Point mutations in a minibinder against a Bongovirus helix-turn-helix protein

The target is a helix-turn-helix DNA binding domain protein from Bongovirus.

Target sequence: MERSKLVRMLGTGRLGQYQRIEEGGMPGRRITNVLVKWDDDPEGEPTWHRTVDWRTDVVLVLALDEI

Starting binder: GARRRLRRLIRRFRRSLRRAARRIFKGSPISRSIRRKIYSLIRKRKNVDALDIAYKEALKDPSKAPVYEELLEYFQFNQLEVLEEIEEILEEQ

Here is the predicted structure of the unmutated complex.
């Protein structure tokens, strides 16, 4: 169950769990905003991350790769 | 049951990502050596590691960024669809 919400940051490997996903954007440039609670920051507030272009670094890691 | 539905969903997602990667890399500036690494990781069920390689290539060489972005977009949108189906399967229990 909890593995299905796994989020991994590309480049760093930072792991967390998404709390909310909001879709938006336009055809050809879709935007996904993901609210992430990071495993290495248990006392911190979840942070929003945008996956709009190659400069964004948060990719949802579905537990699917690890099932 | 739910396990079989989840396994089917996972196989579909992986197959879709493999096909998309091959299509996207055709004629692209991604070298054959890097493509082979990416395909190998996909075969090993390490799809995020494969995407990470493409991301790092785009950081080194911005001319590769559009190829990486297309692959990322495909991965992201299929992943969201899969997440919705997973939630539905789990709620039916």
């Amino acid at each position: 169950m909890e593995r299905s919400k796994l989020v991994r940051m590309l480049g760093t490997g930072r792991l967390g769990q998404y709390q909310r996903i909001e879709e938006g954007g336009m055809p050809g440039r879709r935007i996904t905003n993901v609210l992430v609670k990071w495993d290495d920051d248990p006392e911190g507030e979840p942070t929003w991350h945008r996956t709009v272009d190659w400069r964004t670094d948060v990719v949802l890691v579905l537990a699917l790769d690890e099932i | 049951g739910a396990r079989r539905r989840l396994r089917r969903l996972i196989r579909r997602f992986r197959r879709s990502l493999r096909r998309a990667a091959r299509r996207i890399f055709k004629g692209s500036p991604i070298s054959r050596s890097i493509r082979r690494k990416i395909y190998s990781l996909i075969r090993k069920r390490k799809n995020v590691d494969a995407l990470d390689i493409a991301y790092k290539e785009a950081l080194k060489d911005p001319s590769k960024a559009p190829v990486y972005e297309e692959l990322l977009e495909y991965f992201q949108f299929n992943q969201l669809e899969v997440l919705e189906e997973i939630e539905e399967i789990l709620e039916e229990q």

Nothing here is measured: both the structures and the effects on binding are computer predictions.

1. The first mutant is Y55->K + Q79->E, and its predicted binding is weaker than that of the starting design, which stays the current lead. Binder Y55, on helix 3, lies against target L10 and G11, while Q79, on helix 4, hydrogen bonds to the backbone of target L60. The mutant cannot be placed reliably, so I can only infer that charged groups are poor substitutes for a flat ring and a neutral amide here.

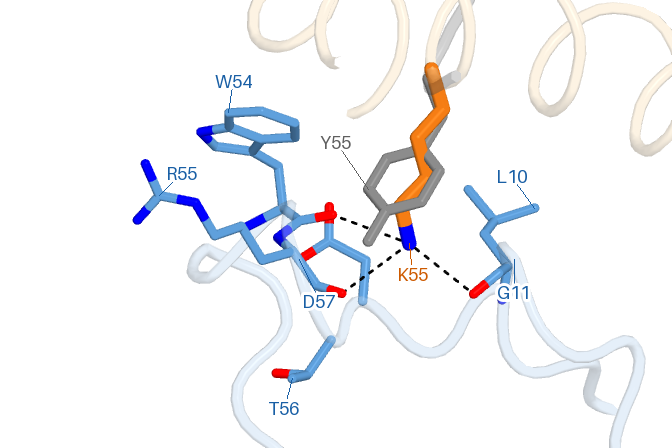
Y55->K near target L10, G11 and W54, with the old side chain gray, the new one orange and target residues blue. Here and below, any dashes link polar atoms that lie close in one sampled model; the discussion ignores those that don't recur across predictions.

2. The L51->P + E69->Y + Q76->M mutant is expected to bind less avidly than the current lead. In the lead, binder L51 touches target L10 and V59, E69 touches target W54, and Q76 touches target T51. No trustworthy complex emerges. Proline is a natural suspect because it could distort helix 3, but it is not tested alone.

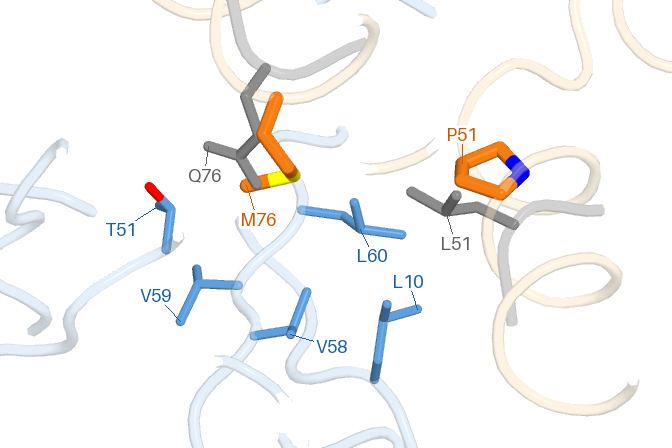
Q76->M and L51->P with target L10, T51 and V59.

3. After L59->Q + E69->H, predicted affinity is roughly maintained, and the lead is unchanged. Binder Q59 gives up the leucine's contact with target W54, while H69 keeps touching that tryptophan and adds packing and a hydrogen bond to the backbone of target V52. The gain and loss may offset each other.

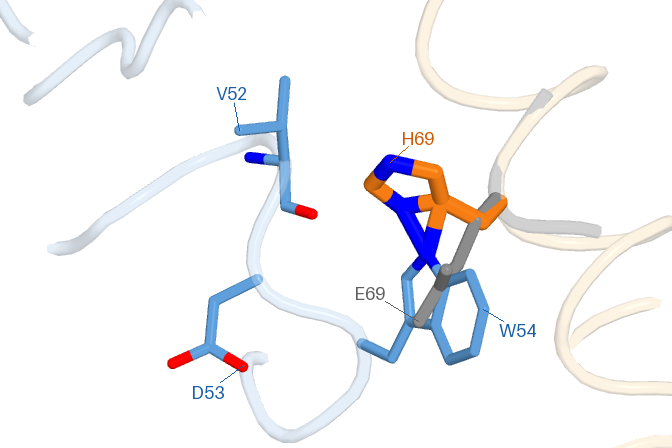
E69->H beside target V52, D53 and W54.

4. The A65->R + Y68->E + E73->L mutant looks like a worse binder than the current lead in the prediction. On the lead's helix 4, Y68 rests on target L10 and W54, A65 grazes W54, and E73 has no lasting contact. The mutant's placement is uncertain, but adding two charges beside this hydrophobic patch is a plausible cost.

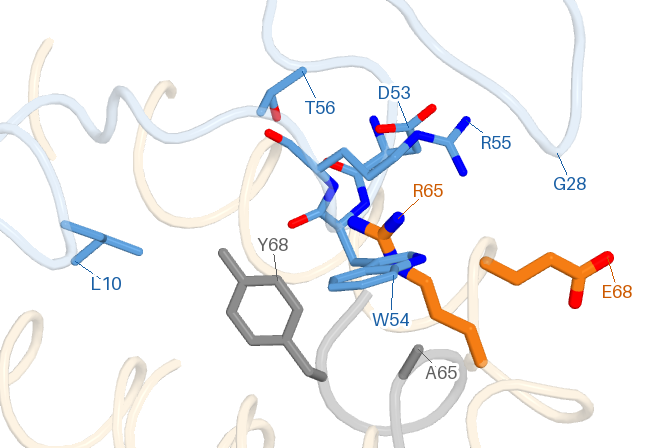
Y68->E and A65->R, overlaid on the earlier pose, near target L10 and W54.

5. For N47->S + Q76->I + F77->E, computed binding is stronger than that of the current lead, and all three mutations carry forward. Binder S47 keeps a hydrogen bond to target D65 and adds one through its backbone, perhaps because a smaller residue lets helix 3 approach more closely. Binder I76 leaves target T51 and only brushes V59, while E77 loses the phenylalanine's contact with target R30. The credit cannot be divided among them.

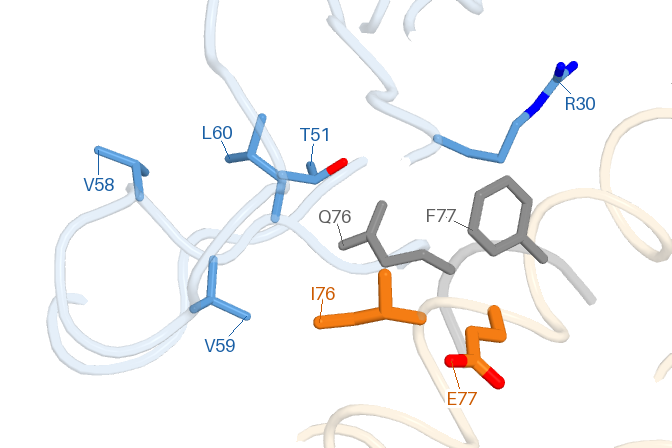
Q76->I and F77->E with target R30, T51 and V59.

6. The R45->G + L83->Y mutant is predicted to bind less avidly than the current lead. Binder loop position 45 only skims target D65 either way. Binder L83 sits against target Y18, whereas the tyrosine just grazes target K5, Y18 and A63. The binder shifts, and its S47 and V48 lose their hydrogen bonds to target D65, which may explain the decline.

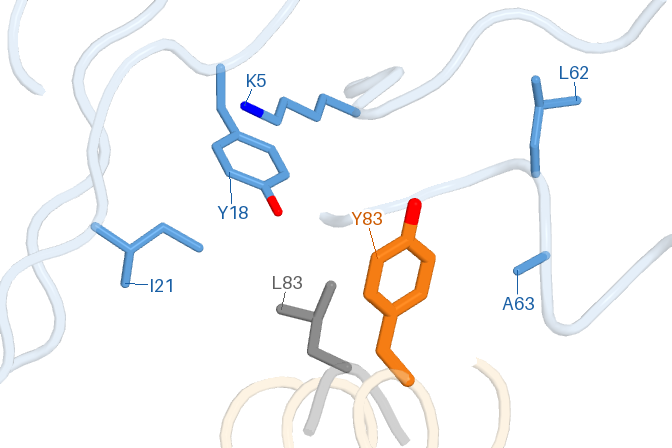
L83->Y among target K5, Y18 and A63.

7. With A65->R + I76->S, modelled affinity decreases relative to the current lead. Binder R65 still touches target W54, and S76 gains a hydrogen bond to the backbone of target T51. However, binder E69 loses its hydrogen bond to target W54, and F75 comes off target L64. Those losses seem to outweigh the new bond.

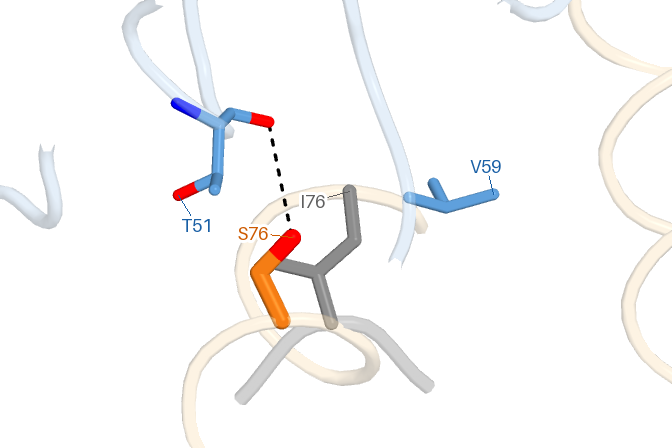
I76->S beside target T51 and V59.

8. S47->F + E69->N is modelled as a worse binder than the current lead. It replaces the binder side chains that hydrogen bond to target D65 and W54, respectively, and gives no dependable structure. Phenylalanine lacks serine's hydroxyl, and asparagine may be too short to stand in for glutamate.

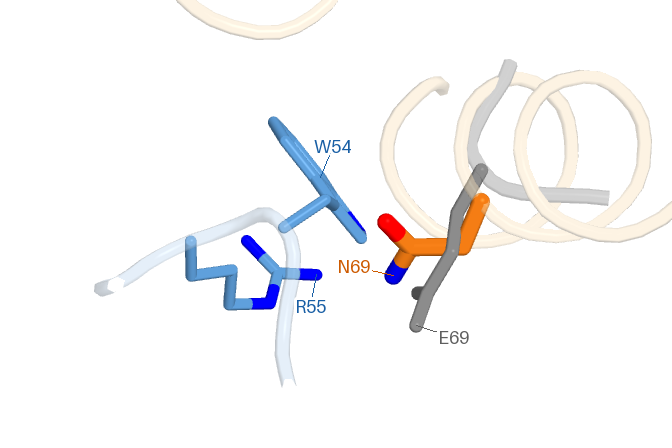
E69->N, overlaid on the earlier pose, near target W54 and R55.

9. Next is A65->E + E69->Y, whose predicted binding is weaker than the current lead's. Both binder positions contact target W54 in the lead. Larger side chains might crowd the indole ring, although the mutant's geometry is too uncertain to confirm that.

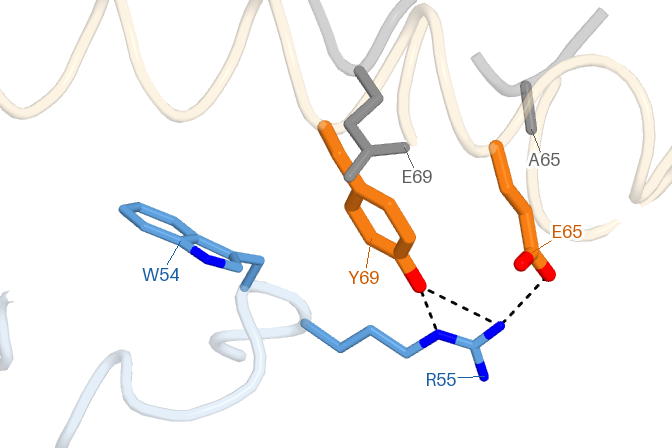
E69->Y and A65->E around target W54 and R55.

10. The I10->L + E69->F mutant is expected to bind far less avidly than the current lead. Binder I10, on helix 1, touches target L64 and I67 in the lead. Leucine is a mild substitution, whereas phenylalanine cannot reproduce E69's hydrogen bond to target W54. With no reliable complex, either could contribute.

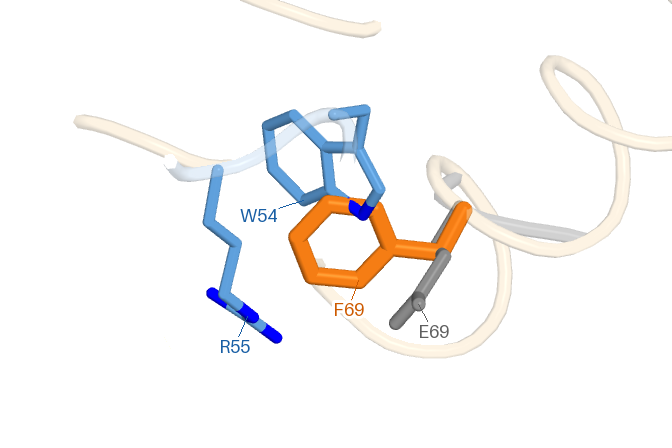
E69->F, overlaid on the earlier pose, beside target W54 and R55.

11. Following L51->G + L80->M, computed affinity falls below that of the current lead. Binder M80 keeps contact with target T32 and also reaches V34 and T51, but binder G51 almost loses target L10. Glycine removes a hydrophobic side chain and tends to loosen helices, which may cost more than methionine adds.

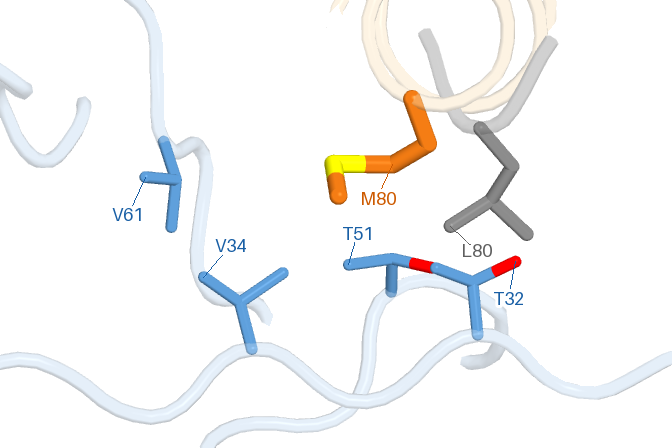
L80->M near target T32, V34 and T51, with the old binder overlaid on the new pose.

12. In the prediction, S47->F + L59->E looks like a poorer binder than the current lead. It removes the serine that bonds to target D65 and the leucine that lies on target W54, and no clear binding mode remains. Since glutamine at binder position 59 is tolerated in mutant 3, I suspect the new charge or the bulky F47 more than the missing leucine.

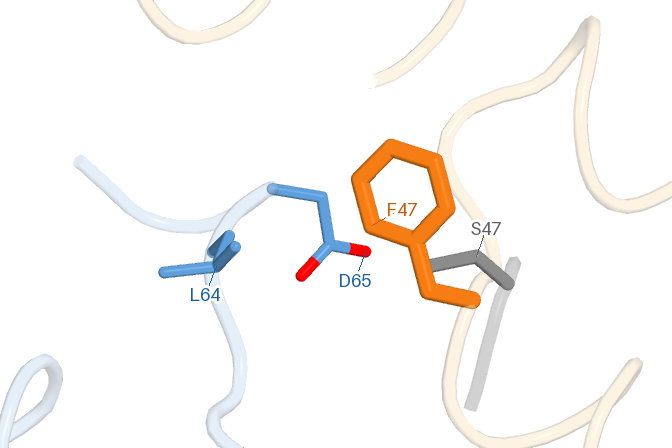
S47->F next to target L64 and D65.

13. For F75->Y + L83->W, predicted binding is stronger than the current lead's, so this mutant takes over. Binder Y75 keeps the ring's contacts with target V61 and L64 and adds a hydrogen bond to the backbone of target L62. Where binder L83 meets only target Y18, W83 spreads across V7, Y18, I21, V34 and L62, a hydrophobic surface that should suit a broad indole. Either mutation or both may be responsible.

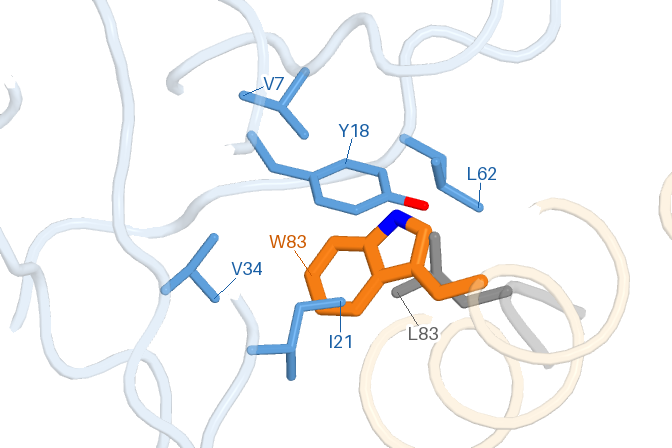
L83->W among target V7, Y18, I21, V34 and L62.

14. The A65->R + L80->D + W83->Y mutant is predicted to bind far less avidly than the current lead. Binder R65 stays on target W54, while D80 loses the leucine's light contacts. Binder Y83 reaches just target R3 and L62, and the pose moves. Giving up most of the tryptophan's hydrophobic packing is a likely contributor.

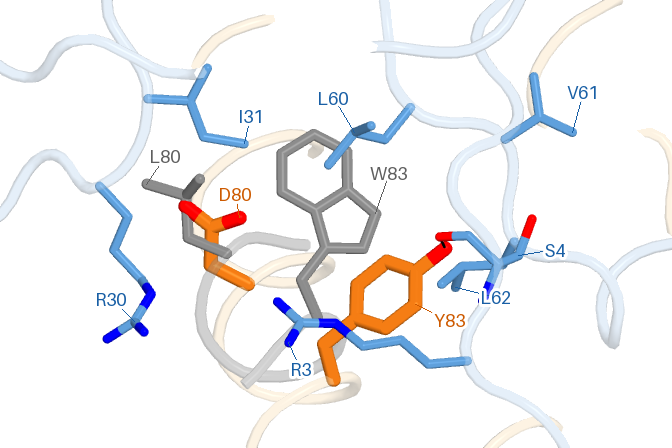
W83->Y and L80->D with target R3, R30 and L62.

15. After A2->V + F13->Y + E69->M, modelled affinity drops sharply relative to the current lead. On binder helix 1, positions 2 and 13 lose target M1 and L64, respectively, and the binder repositions. Binder M69 still touches target W54, but lacks glutamate's hydrogen bond to it and salt bridge to target R55. Packing alone may not be enough at position 69.

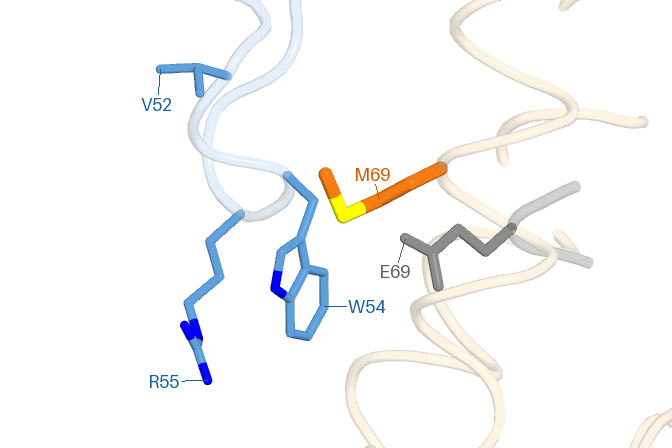
E69->M near target V52, W54 and R55.

16. R45->G + I76->Q is modelled as a better binder than the current lead and replaces it. The mutated residues do not explain why: binder G45 barely reaches target D65, and Q76 only brushes target L60 and V61. In the shifted pose, binder R14 forms a salt bridge with target D65, S47 regains a hydrogen bond to it, and Y68 returns to target W54. R45->G also occurs in mutant 6, so the surrounding sequence evidently matters.

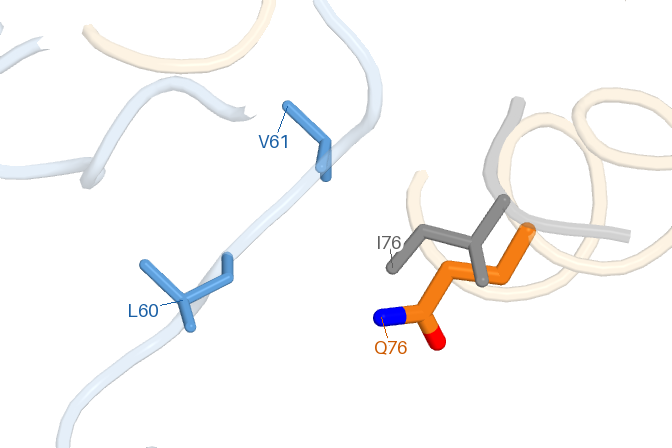
I76->Q near target L60 and V61, with the old binder overlaid on the new pose.

17. With A58->M + I86->V, computed binding is much weaker than the current lead's. Binder M58 touches target W54 as the alanine does, but the pose shifts: binder L59 and Y68 lose that tryptophan, and E69 loses its hydrogen bond to it. Methionine may be crowding out its neighbours. The shorter binder V86 also loses target I67.

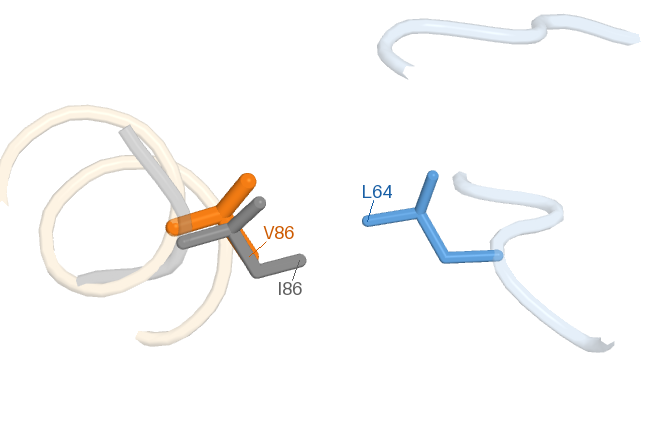
I86->V near target L64, with the old binder overlaid on the new pose.

18. The Y55->Q + Y75->I mutant is expected to bind far less avidly than the current lead. In the lead, binder Y55 covers target L10, G11 and W54, while Y75 lies on target V61 and L64 and bonds to the L62 backbone. The mutant has no convincing placement, plausibly because both main contact helices lose an aromatic anchor.

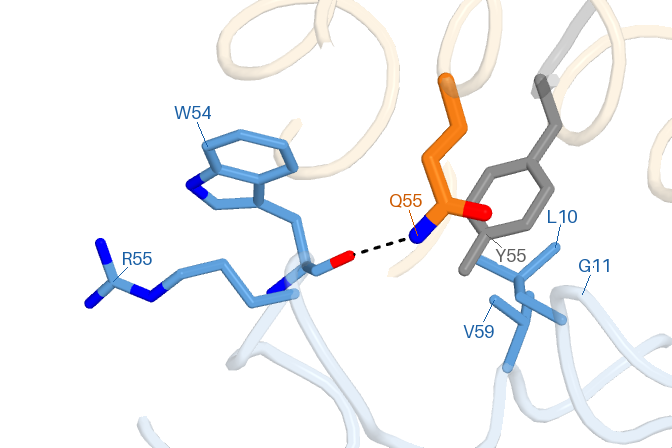
Y55->Q with target L10, G11 and W54.

19. Following D52->S + Y68->E, predicted affinity falls steeply relative to the current lead. Binder D52 hydrogen bonds to the backbone of target G11 in the lead, and Y68 leans on target W54. The new contacts are uncertain, but serine may not span the gap, and glutamate is probably a poor replacement for the ring, as in mutant 4.

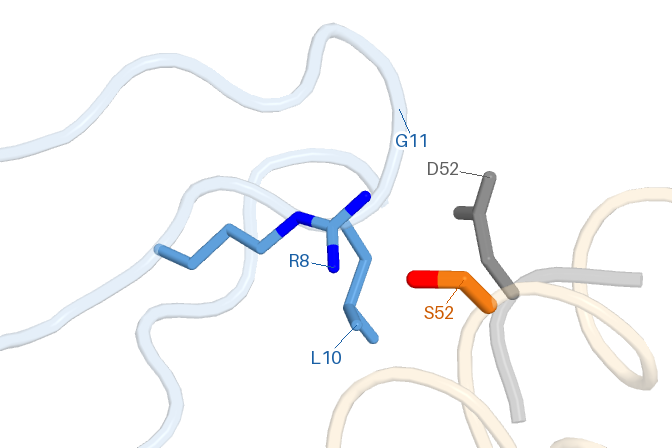
D52->S beside target R8, L10 and G11.

The best design overall is mutant 16, predicted to bind far better than the start and with a confidently modelled interface. It carries R45->G + N47->S + F75->Y + F77->E + L83->W, with position 76 back at glutamine.

Final binder: GARRRLRRLIRRFRRSLRRAARRIFKGSPISRSIRRKIYSLIRKGKSVDALDIAYKEALKDPSKAPVYEELLEYYQENQLEVWEEIEEILEEQ

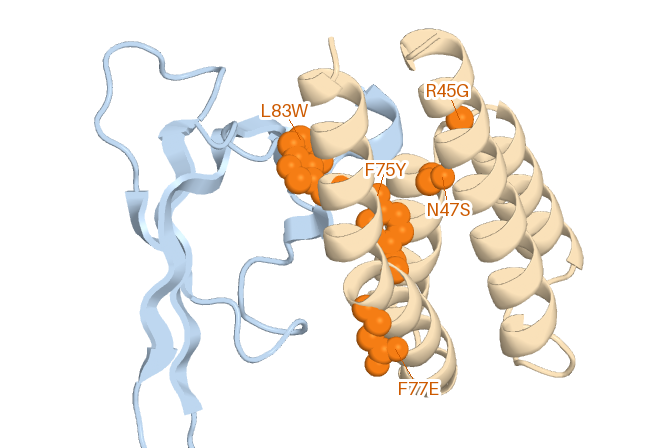
The final complex, with the target pale blue, the binder pale orange and side chains that differ from the start as orange spheres.

Every mutant combines mutations, so the preferences of single positions are inferences. Around target L10, G11 and W54, the predictions favor a binder with aromatic Y55 and Y68, small alanines at 58 and 65, and D52 to bond with the target backbone. Binder position 69 does best with a side chain that both packs and hydrogen bonds, either glutamate or, in one pairing, histidine.

Along target V59 to I67, they favor hydrophobic binder residues at 48, 51 and 86, tryptophan at 83, and Y75 and Q79 to bond with the backbone of target L62. Target D65 is served by a small polar S47 and a positive R14 on the binder. The predictions argue against proline or glycine at binder position 51, bulk at 47, 58 or 65, glutamate at 68, a purely hydrophobic residue at 69, and tyrosine at 83.